# Shaping a minibinder for an ArsR family regulator

How does a small helical protein hold on to a surface that mixes oily side chains with charged ones? Burying hydrocarbon pays, but every polar group stripped of water needs a new partner. That is the problem posed by this site on an ArsR family transcriptional regulator from Ignicoccus.

The target sequence, possibly a single domain, is: MGTDKTRTWRSRPLAFMIYNLITAKGSVKLSELQESLSYVPPFKDAGISKTELLKALMYLELNGLVHVRRDRSDYIITLLEKAPSQS

The starting binder, 92 residues with two main helices, is: SKRRERIREINFLIFVKYYMILNDLEKKYDKYKRKLKKYKKIIKKNNGSEEDKEIIAELKIKIKNIEKQMEKLGKDFNKLAKVRIEFLREDR

A model of the two together, with the target as the first chain:
Amino acid sequence: MGTDKTRTWRSRPLAFMIYNLITAKGSVKLSELQESLSYVPPFKDAGISKTELLKALMYLELNGLVHVRRDRSDYIITLLEKAPSQS
Amino acid sequence: SKRRERIREINFLIFVKYYMILNDLEKKYDKYKRKLKKYKKIIKKNNGSEEDKEIIAELKIKIKNIEKQMEKLGKDFNKLAKVRIEFLREDR
């Protein structure tokens, strides 16, 4: 009876919150994203880990919504354009 | 536009509320699970009273209800998140 199955549902809602922030700005650093989310009530007490953020960003990247690249000791997340209707 | 940005803020706050509710449910779940484990140990040690057995039954019902609530909320918000992500993509 002991597994936390319900915790597997946190990643996609987090991905939405992140994507919502990125669409407003076009690009953002991971450190800036982490700091912005640290002021949000559910994350204030425990914070939000870099690992959790990267998992949510991986979901967005696999769906072709953002691009994540390393820049020195940080990551830069940029909004991907919609694919054109033709080649 | 400023109206578009307000809609984005409202959608963000809805998901903030989702996380707050889910965190509260997880806290209650963990509390009741610990309490259940404690009462099960007491009963094994001294054959447990009728009252202790009733408390265990009540805790099992509360735990099951919380599991159902977390599952429904999680499924609903995962579905909504997918829809909202696609909406944001298409809106560009």

Every structure and binding change here is computed, with nothing measured at the bench. Swaps are always in the binder, and each mutant is built from and compared with the best design so far, called the reference.

## 1. Position 88

Binder Leu88, in the second helix, rests against the target's Phe16, Tyr19 and Asn20. Is p.Leu88Trp expected to raise or lower affinity?

It is expected to lower it sharply. No reliable bound arrangement emerges, perhaps because the rigid indole needs more room than leucine.

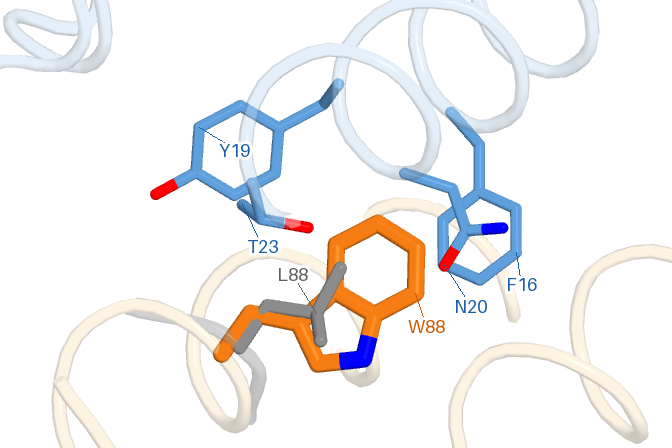
Close-up of p.Leu88Trp by target Phe16, Tyr19 and Asn20, with the old side chain gray, the new one orange and target residues blue. Throughout, dashed lines are the polar contacts of just the one model drawn; the discussion ignores those that don't recur across predictions.

## 2. Positions 15, 74 and 77

Phe15, in the binder's first helix, lies against target Pro13, Phe16 and Met17, while Gly74 and Phe77 graze target Trp9 and Pro13 respectively. How would you describe the impact of p.Phe15Leu, p.Gly74Lys and p.Phe77Ile?

Strongly negative, most likely, and the complex becomes uncertain. Two aromatic rings vanish at once, but the blame cannot be apportioned.

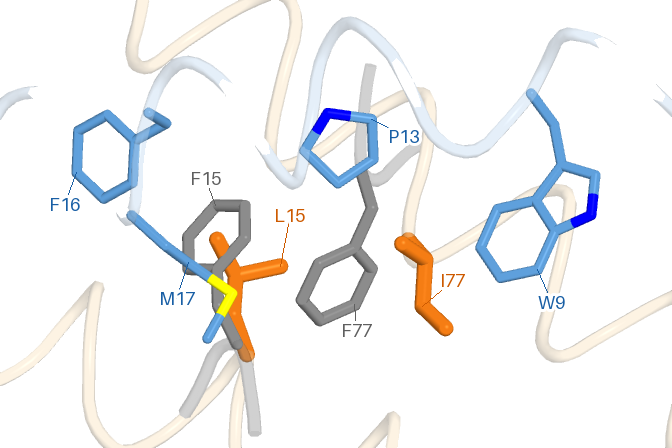
The p.Phe15Leu and p.Phe77Ile swaps near target Pro13, Phe16 and Met17.

## 3. Positions 12, 88 and 89

Binder Phe12 covers target Met17, Leu21 and Val40, Leu88 meets target Phe16, and Arg89 hydrogen-bonds to the backbone of target Asn63. Should p.Phe12Asn with p.Leu88Trp and p.Arg89Gln be avoided?

Yes, predicted binding drops steeply, with no dependable placement. Trp88 does that alone, so we learn little about its companions.

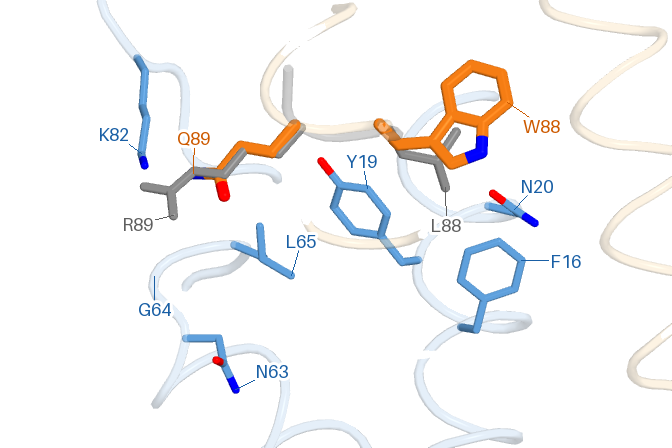
The p.Leu88Trp and p.Arg89Gln swaps near target Phe16, Asn63 and Leu65.

## 4. Position 12

Binder Phe12 sits on the greasy patch of target Met17, Leu21 and Val40. What's the verdict on p.Phe12Ser?

Unfavourable, with weaker predicted binding and an unresolved docking. A small, polar serine presumably leaves that patch uncovered.

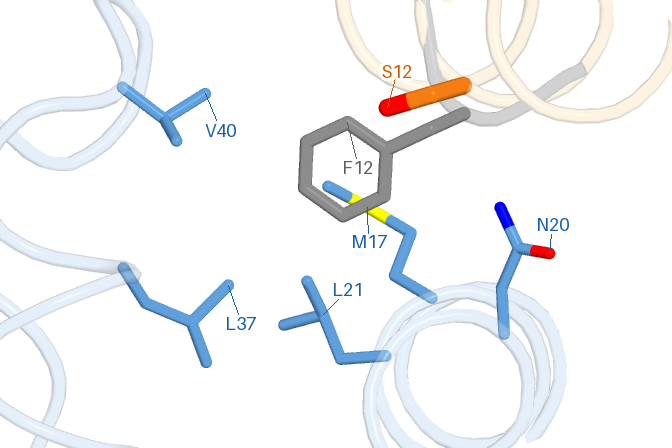
The p.Phe12Ser swap by target Met17, Leu21 and Val40.

## 5. Positions 29, 77 and 82

Binder Tyr29 only brushes target Asp4, Phe77 target Pro13, and Lys82 target Arg12 and Tyr59. Does a mutant with p.Tyr29Arg, p.Phe77Lys and p.Lys82Ile retain, exceed or fall short of the reference's binding?

It is predicted to fall far short, without a credible complex. Such light contacts do not explain so large a loss.

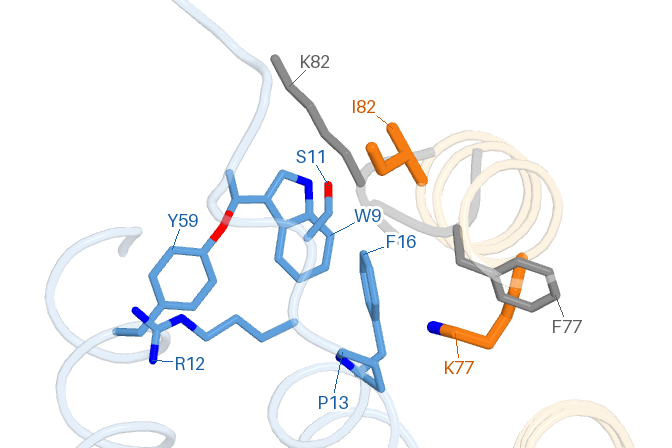
The p.Phe77Lys and p.Lys82Ile swaps near target Arg12, Pro13 and Tyr59.

## 6. Position 78

Binder Asn78, in the second helix, hydrogen-bonds to the backbone of target Trp9 and touches Trp9 and Pro13. Is p.Asn78Lys expected to strengthen or weaken binding?

It is expected to strengthen it, and this mutant becomes the reference. Lys78 merely skims target Arg12, but elsewhere binder Asn11 and Phe15 reach target Asn20, and Val16 reaches target Met17, as some other contacts lapse. Giving up a hydrogen bond may let the first helix settle more comfortably.

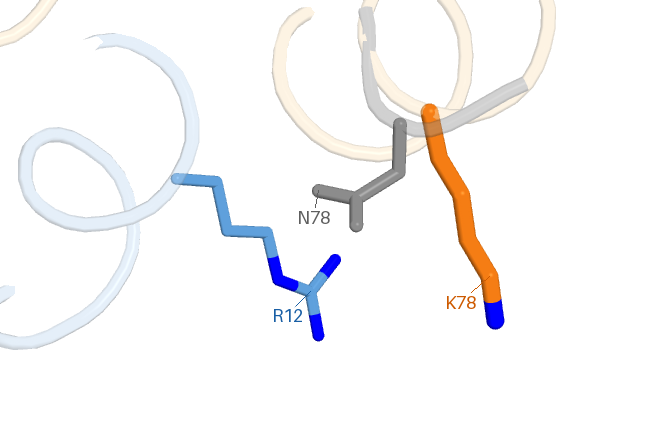
The p.Asn78Lys swap near target Arg12, with the old binder laid onto the new pose.

## 7. Positions 19, 30 and 74

Binder Tyr19 nestles among target Arg10, Leu14, Met17, Pro42 and Phe43 and hydrogen-bonds to Glu52. Binder Asp30 pairs with target Arg7, and Gly74 grazes target Trp9 and Arg12. How would you describe the impact of p.Tyr19Thr, p.Asp30Asn and p.Gly74Asp?

Negative, most likely. Thr19 keeps only target Pro42 and Phe43, and Asn30 loses the salt bridge. Asp74 forms a new one with target Arg12, which apparently cannot compensate.

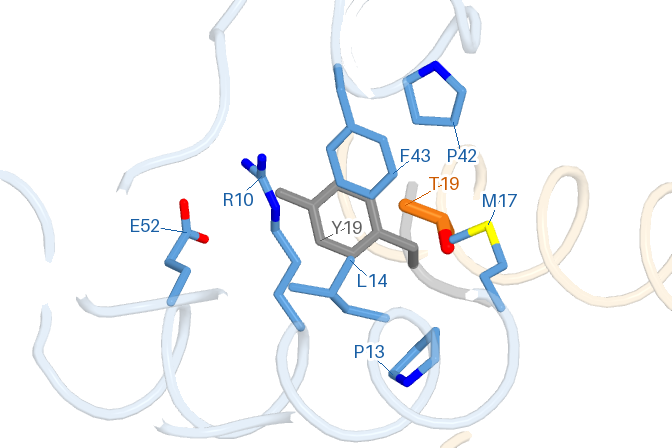
The p.Tyr19Thr swap among target Met17, Pro42, Phe43 and Glu52.

## 8. Positions 11, 29 and 81

Binder Asn11 hydrogen-bonds to target Asn20, Tyr29 leans on target Asp4 and Thr6, and Ala81 meets target Phe16. Should p.Asn11Phe with p.Tyr29Leu and p.Ala81Ile be avoided?

Yes, modelled binding drops. Ile81 keeps its partner, but Phe11 cannot make the hydrogen bond and Leu29 loses touch. Binder Tyr19 also lets go of target Glu52, so several losses may add up.

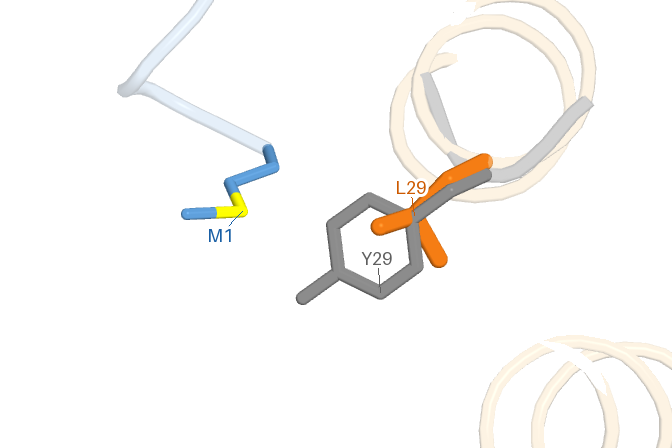
The p.Tyr29Leu swap and target Met1, with the old binder laid onto the new pose.

## 9. Positions 18, 26 and 71

Binder Tyr18 touches target Pro13, Glu26 forms a salt bridge with target Arg10 beside Arg7, and Glu71 touches target Trp9. What's the verdict on p.Tyr18Asn, p.Glu26Arg and p.Glu71Asp?

Very unfavourable in the prediction, which finds no trustworthy fit. An arginine facing two arginines is a natural suspect, though not isolated here.

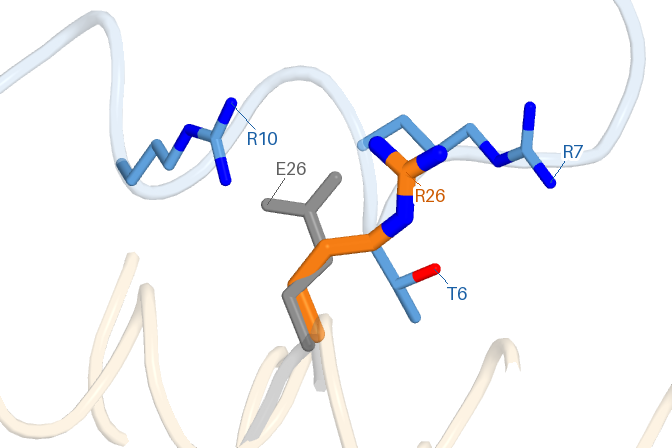
The p.Glu26Arg swap near target Arg7 and Arg10, laid onto the earlier design's pose.

## 10. Position 15

Binder Phe15 now lies across target Phe16, Met17 and Asn20. Does p.Phe15Leu on its own retain, exceed or fall short of the reference's binding?

It falls far short in the model, and its position on the target is unclear. Leucine is hydrophobic too, so the ring's broad, flat face probably matters. This swap may also account for mutant 2.

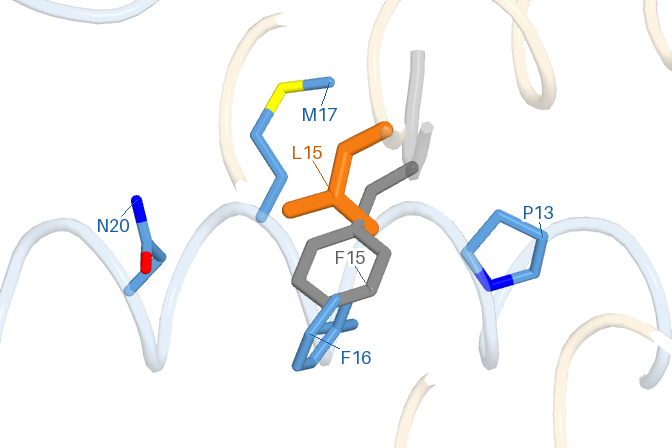
The p.Phe15Leu swap by target Phe16, Met17 and Asn20.

## 11. Position 12

Binder Phe12 still covers target Met17, Leu21 and Val40. Is p.Phe12Glu expected to enhance or reduce affinity?

A large reduction is expected. Glu12 holds only target Met17, and binder Tyr19 loses its bond to target Glu52. A carboxylate is costly to pull from water, and this oily patch likely offers nothing in return.

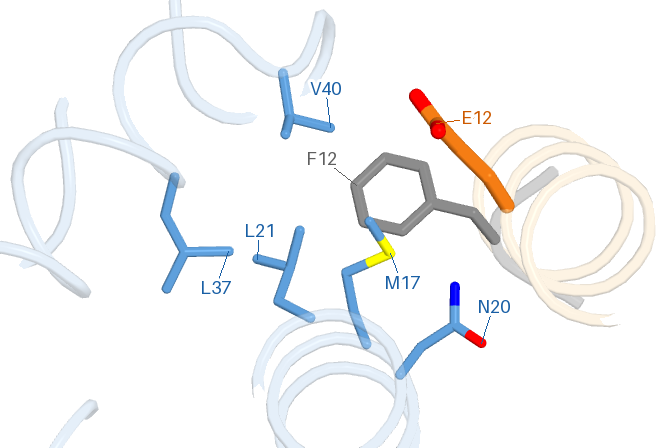
The p.Phe12Glu swap by target Met17, Leu21 and Val40.

## 12. Positions 12, 19 and 26

Binder Phe12 covers its patch, Tyr19 bonds to target Glu52, and Glu26 pairs with target Arg10. How would you describe the impact of p.Phe12Tyr, p.Tyr19Trp and p.Glu26Asp?

Negligible, most likely, so the reference stands. The binder shifts: Tyr12 keeps target Met17 and Val40, Trp19 trades target Glu52 for Trp9 and Pro13, and Asp26 pairs with target Arg7. Preserving two rings and an acid seems to allow an equivalent fit.

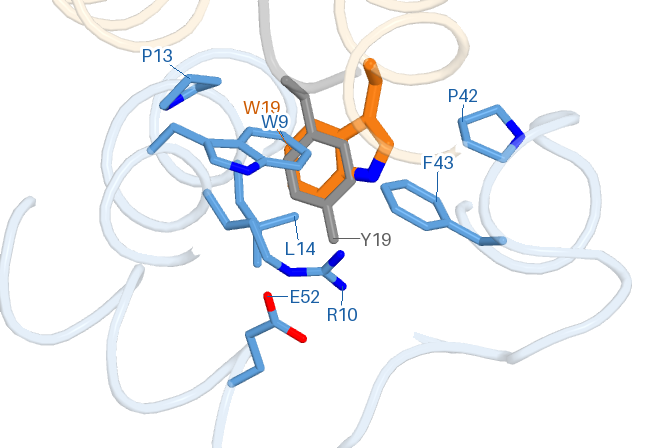
The p.Tyr19Trp swap among target Trp9, Pro13, Phe43 and Glu52.

## 13. Positions 18, 22 and 67

Binder Tyr18 touches target Pro13, Leu22 meets target Trp9, Arg10 and Pro13, and Glu67 has no lasting partner. Should p.Tyr18Phe with p.Leu22Phe and p.Glu67Phe be avoided?

No, the trio boosts predicted binding, and all three swaps enter the reference. Phe18 and Phe22 keep the same partners, and Phe67 finds none. Rings may cover the target's proline and tryptophan better, but the contacts do not reveal which swap helps.

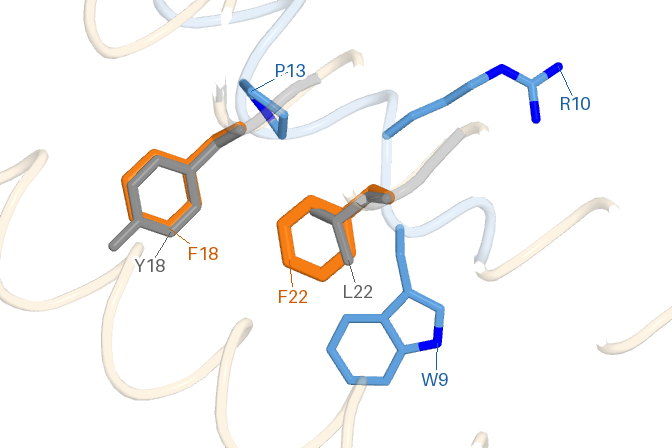
The p.Tyr18Phe and p.Leu22Phe swaps by target Trp9, Arg10 and Pro13.

## 14. Positions 12, 26 and 77

Binder Phe12 now also reaches target Leu37, and Phe77 lies on target Arg12, Pro13 and Phe16. Binder Glu26 adds hydrogen bonds with the backbone of target Trp9 and Arg10 to its salt bridge. What's the verdict on p.Phe12Val, p.Glu26Tyr and p.Phe77Trp?

Unfavourable, with much weaker computed binding and no convincing complex. A smaller side chain on the patch, a missing acid or an oversized ring could each contribute.

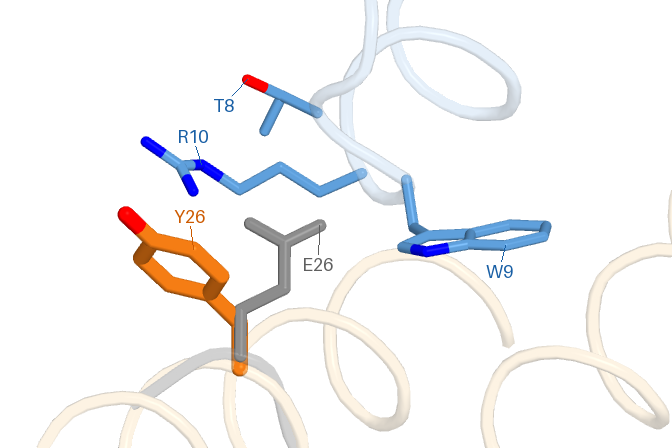
The p.Glu26Tyr swap near target Thr8, Trp9 and Arg10, laid onto the earlier design's pose.

## 15. Position 6

Binder Arg6, early in the first helix, makes no consistent contact with the target. Does p.Arg6Leu retain, exceed or fall short of the reference's binding?

It is predicted to retain it, and the swap is not kept. Leu6 also stays clear of the target, which probably explains the indifference, although binder Tyr19 gains a hydrogen bond to target Arg10.

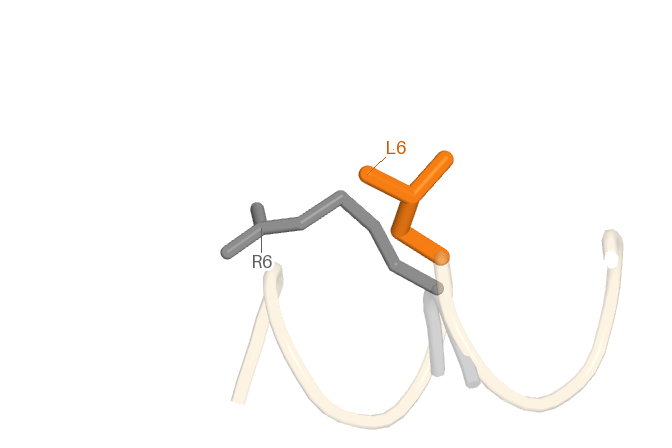
The p.Arg6Leu swap, with no target residue close enough to draw.

## 16. Positions 4, 8 and 26

Binder Arg4 brushes target Thr23, Arg8 hydrogen-bonds to target Asn20 and Thr23, and Glu26 grips target Trp9 and Arg10. Are p.Arg4Met, p.Arg8Glu and p.Glu26Asn expected to raise or lower affinity?

They are expected to lower it greatly, leaving the binding mode in doubt. Polar anchors at both ends of the first helix change together, and either could matter.

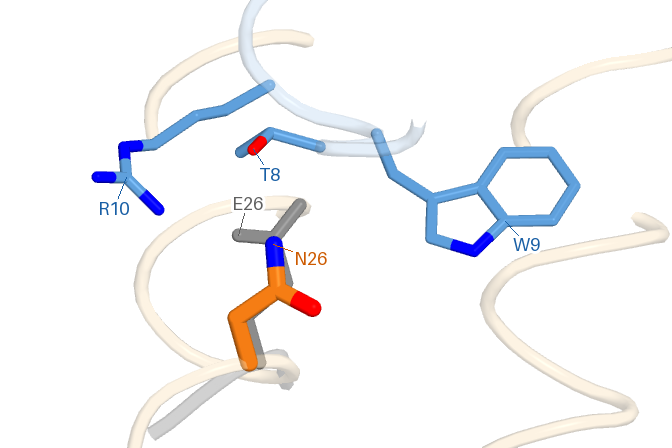
The p.Glu26Asn swap near target Thr8, Trp9 and Arg10, laid onto the earlier design's pose.

## 17. Positions 12, 26 and 81

Binder Phe12 covers its patch, Glu26 pairs with target Arg10, and Ala81 sits against target Phe16. How would you describe the impact of p.Phe12Tyr, p.Glu26Lys and p.Ala81Glu?

Severely negative, most likely, with no settled arrangement. Tyr12 is tolerated in mutant 12, so suspicion falls more on a lysine facing arginine, or a glutamate pressed against a ring.

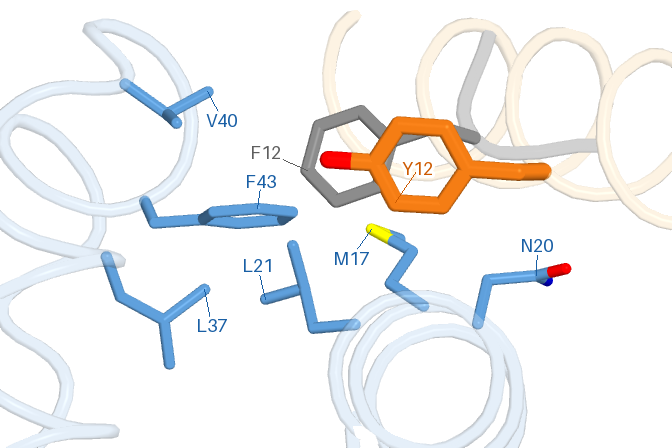
The p.Phe12Tyr swap by target Met17, Leu21, Leu37 and Val40.

## 18. Positions 11, 23 and 70

Binder Asn11 hydrogen-bonds to target Asn20, Asn23 touches target Arg10, and Met70 touches target Trp9. Should p.Asn11Tyr with p.Asn23Ser and p.Met70Ala be avoided?

No, modelled binding improves, and this mutant becomes the reference. Tyr11 and Ser23 only graze the old partners. Ala70 still meets target Trp9, now joined by binder Leu25 and Ile66. Trimming methionine may let the indole settle between the helices, though no swap is tested alone.

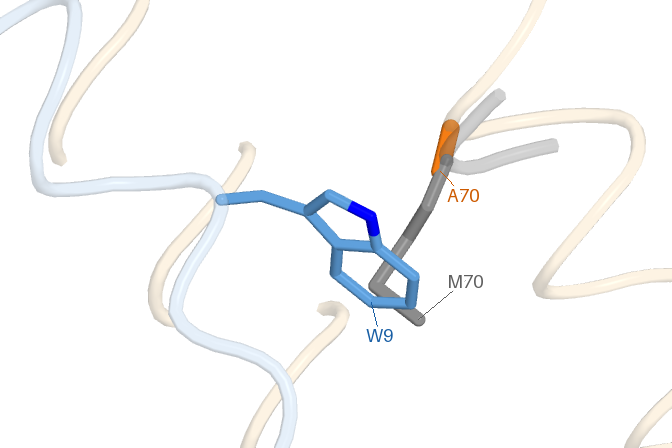
The p.Met70Ala swap beside target Trp9.

## 19. Positions 12, 19 and 23

Binder Phe12 covers its patch, Tyr19 hydrogen-bonds to target Arg10 and Glu52, and Ser23 skims target Arg10. What's the verdict on p.Phe12Trp, p.Tyr19Glu and p.Ser23Leu?

Unfavourable, with far weaker predicted binding and no assured placement. Glu19 would put an acid in a largely oily pocket beside target Glu52, though the two bulkier swaps may share the blame.

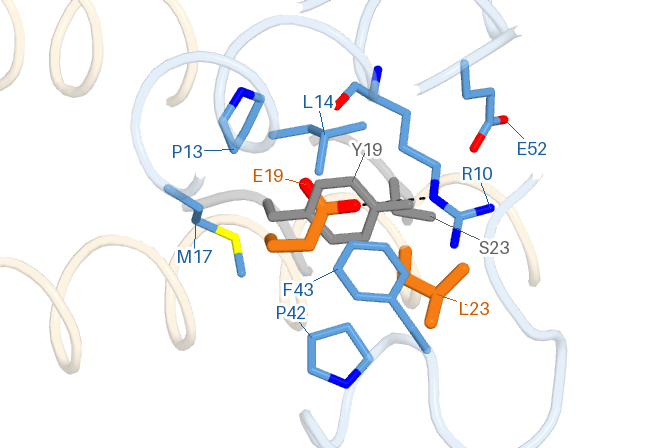
The p.Tyr19Glu and p.Ser23Leu swaps near target Arg10, Phe43 and Glu52.

## What this target wants

The best design is mutant 18, which carries p.Asn78Lys, p.Tyr18Phe, p.Leu22Phe, p.Glu67Phe, p.Asn11Tyr, p.Asn23Ser and p.Met70Ala. Its predicted binding is far better than the starting binder's, and its modelled interface is confident.

Its sequence is: SKRRERIREIYFLIFVKFYMIFSDLEKKYDKYKRKLKKYKKIIKKNNGSEEDKEIIAELKIKIKNIFKQAEKLGKDFKKLAKVRIEFLREDR

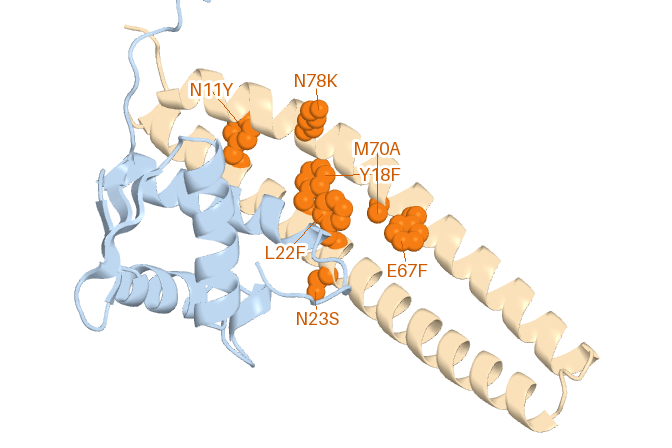
The whole final complex, with the target pale blue, the binder pale orange and side chains that differ from the start as orange spheres.

The predictions favor a row of aromatic rings along the binder's first helix. Single swaps make the clearest case for Phe12, over target Met17, Leu21, Leu37 and Val40, and for Phe15, against target Phe16 and Met17. Combined swaps suggest a large ring at binder position 19, where tyrosine also bonds to target Arg10 and Glu52, and phenylalanines at 18 and 22, over target Pro13.

Around that core, they favor an acid at binder position 26 facing target Arg10, and keeping Arg8 by target Asn20 and Thr23, though neither is tested alone. On the second helix they prefer lysine to asparagine at 78 and leucine to tryptophan at 88. Binder Leu25, Ile66, Phe67 and a small Ala70 make a nonpolar seat for target Trp9.

The predictions argue against small or charged residues at binder position 12, leucine at 15 and tryptophan at 88. Less certainly, they warn against giving up the rings at 19 and 77 or the negative charge at 26.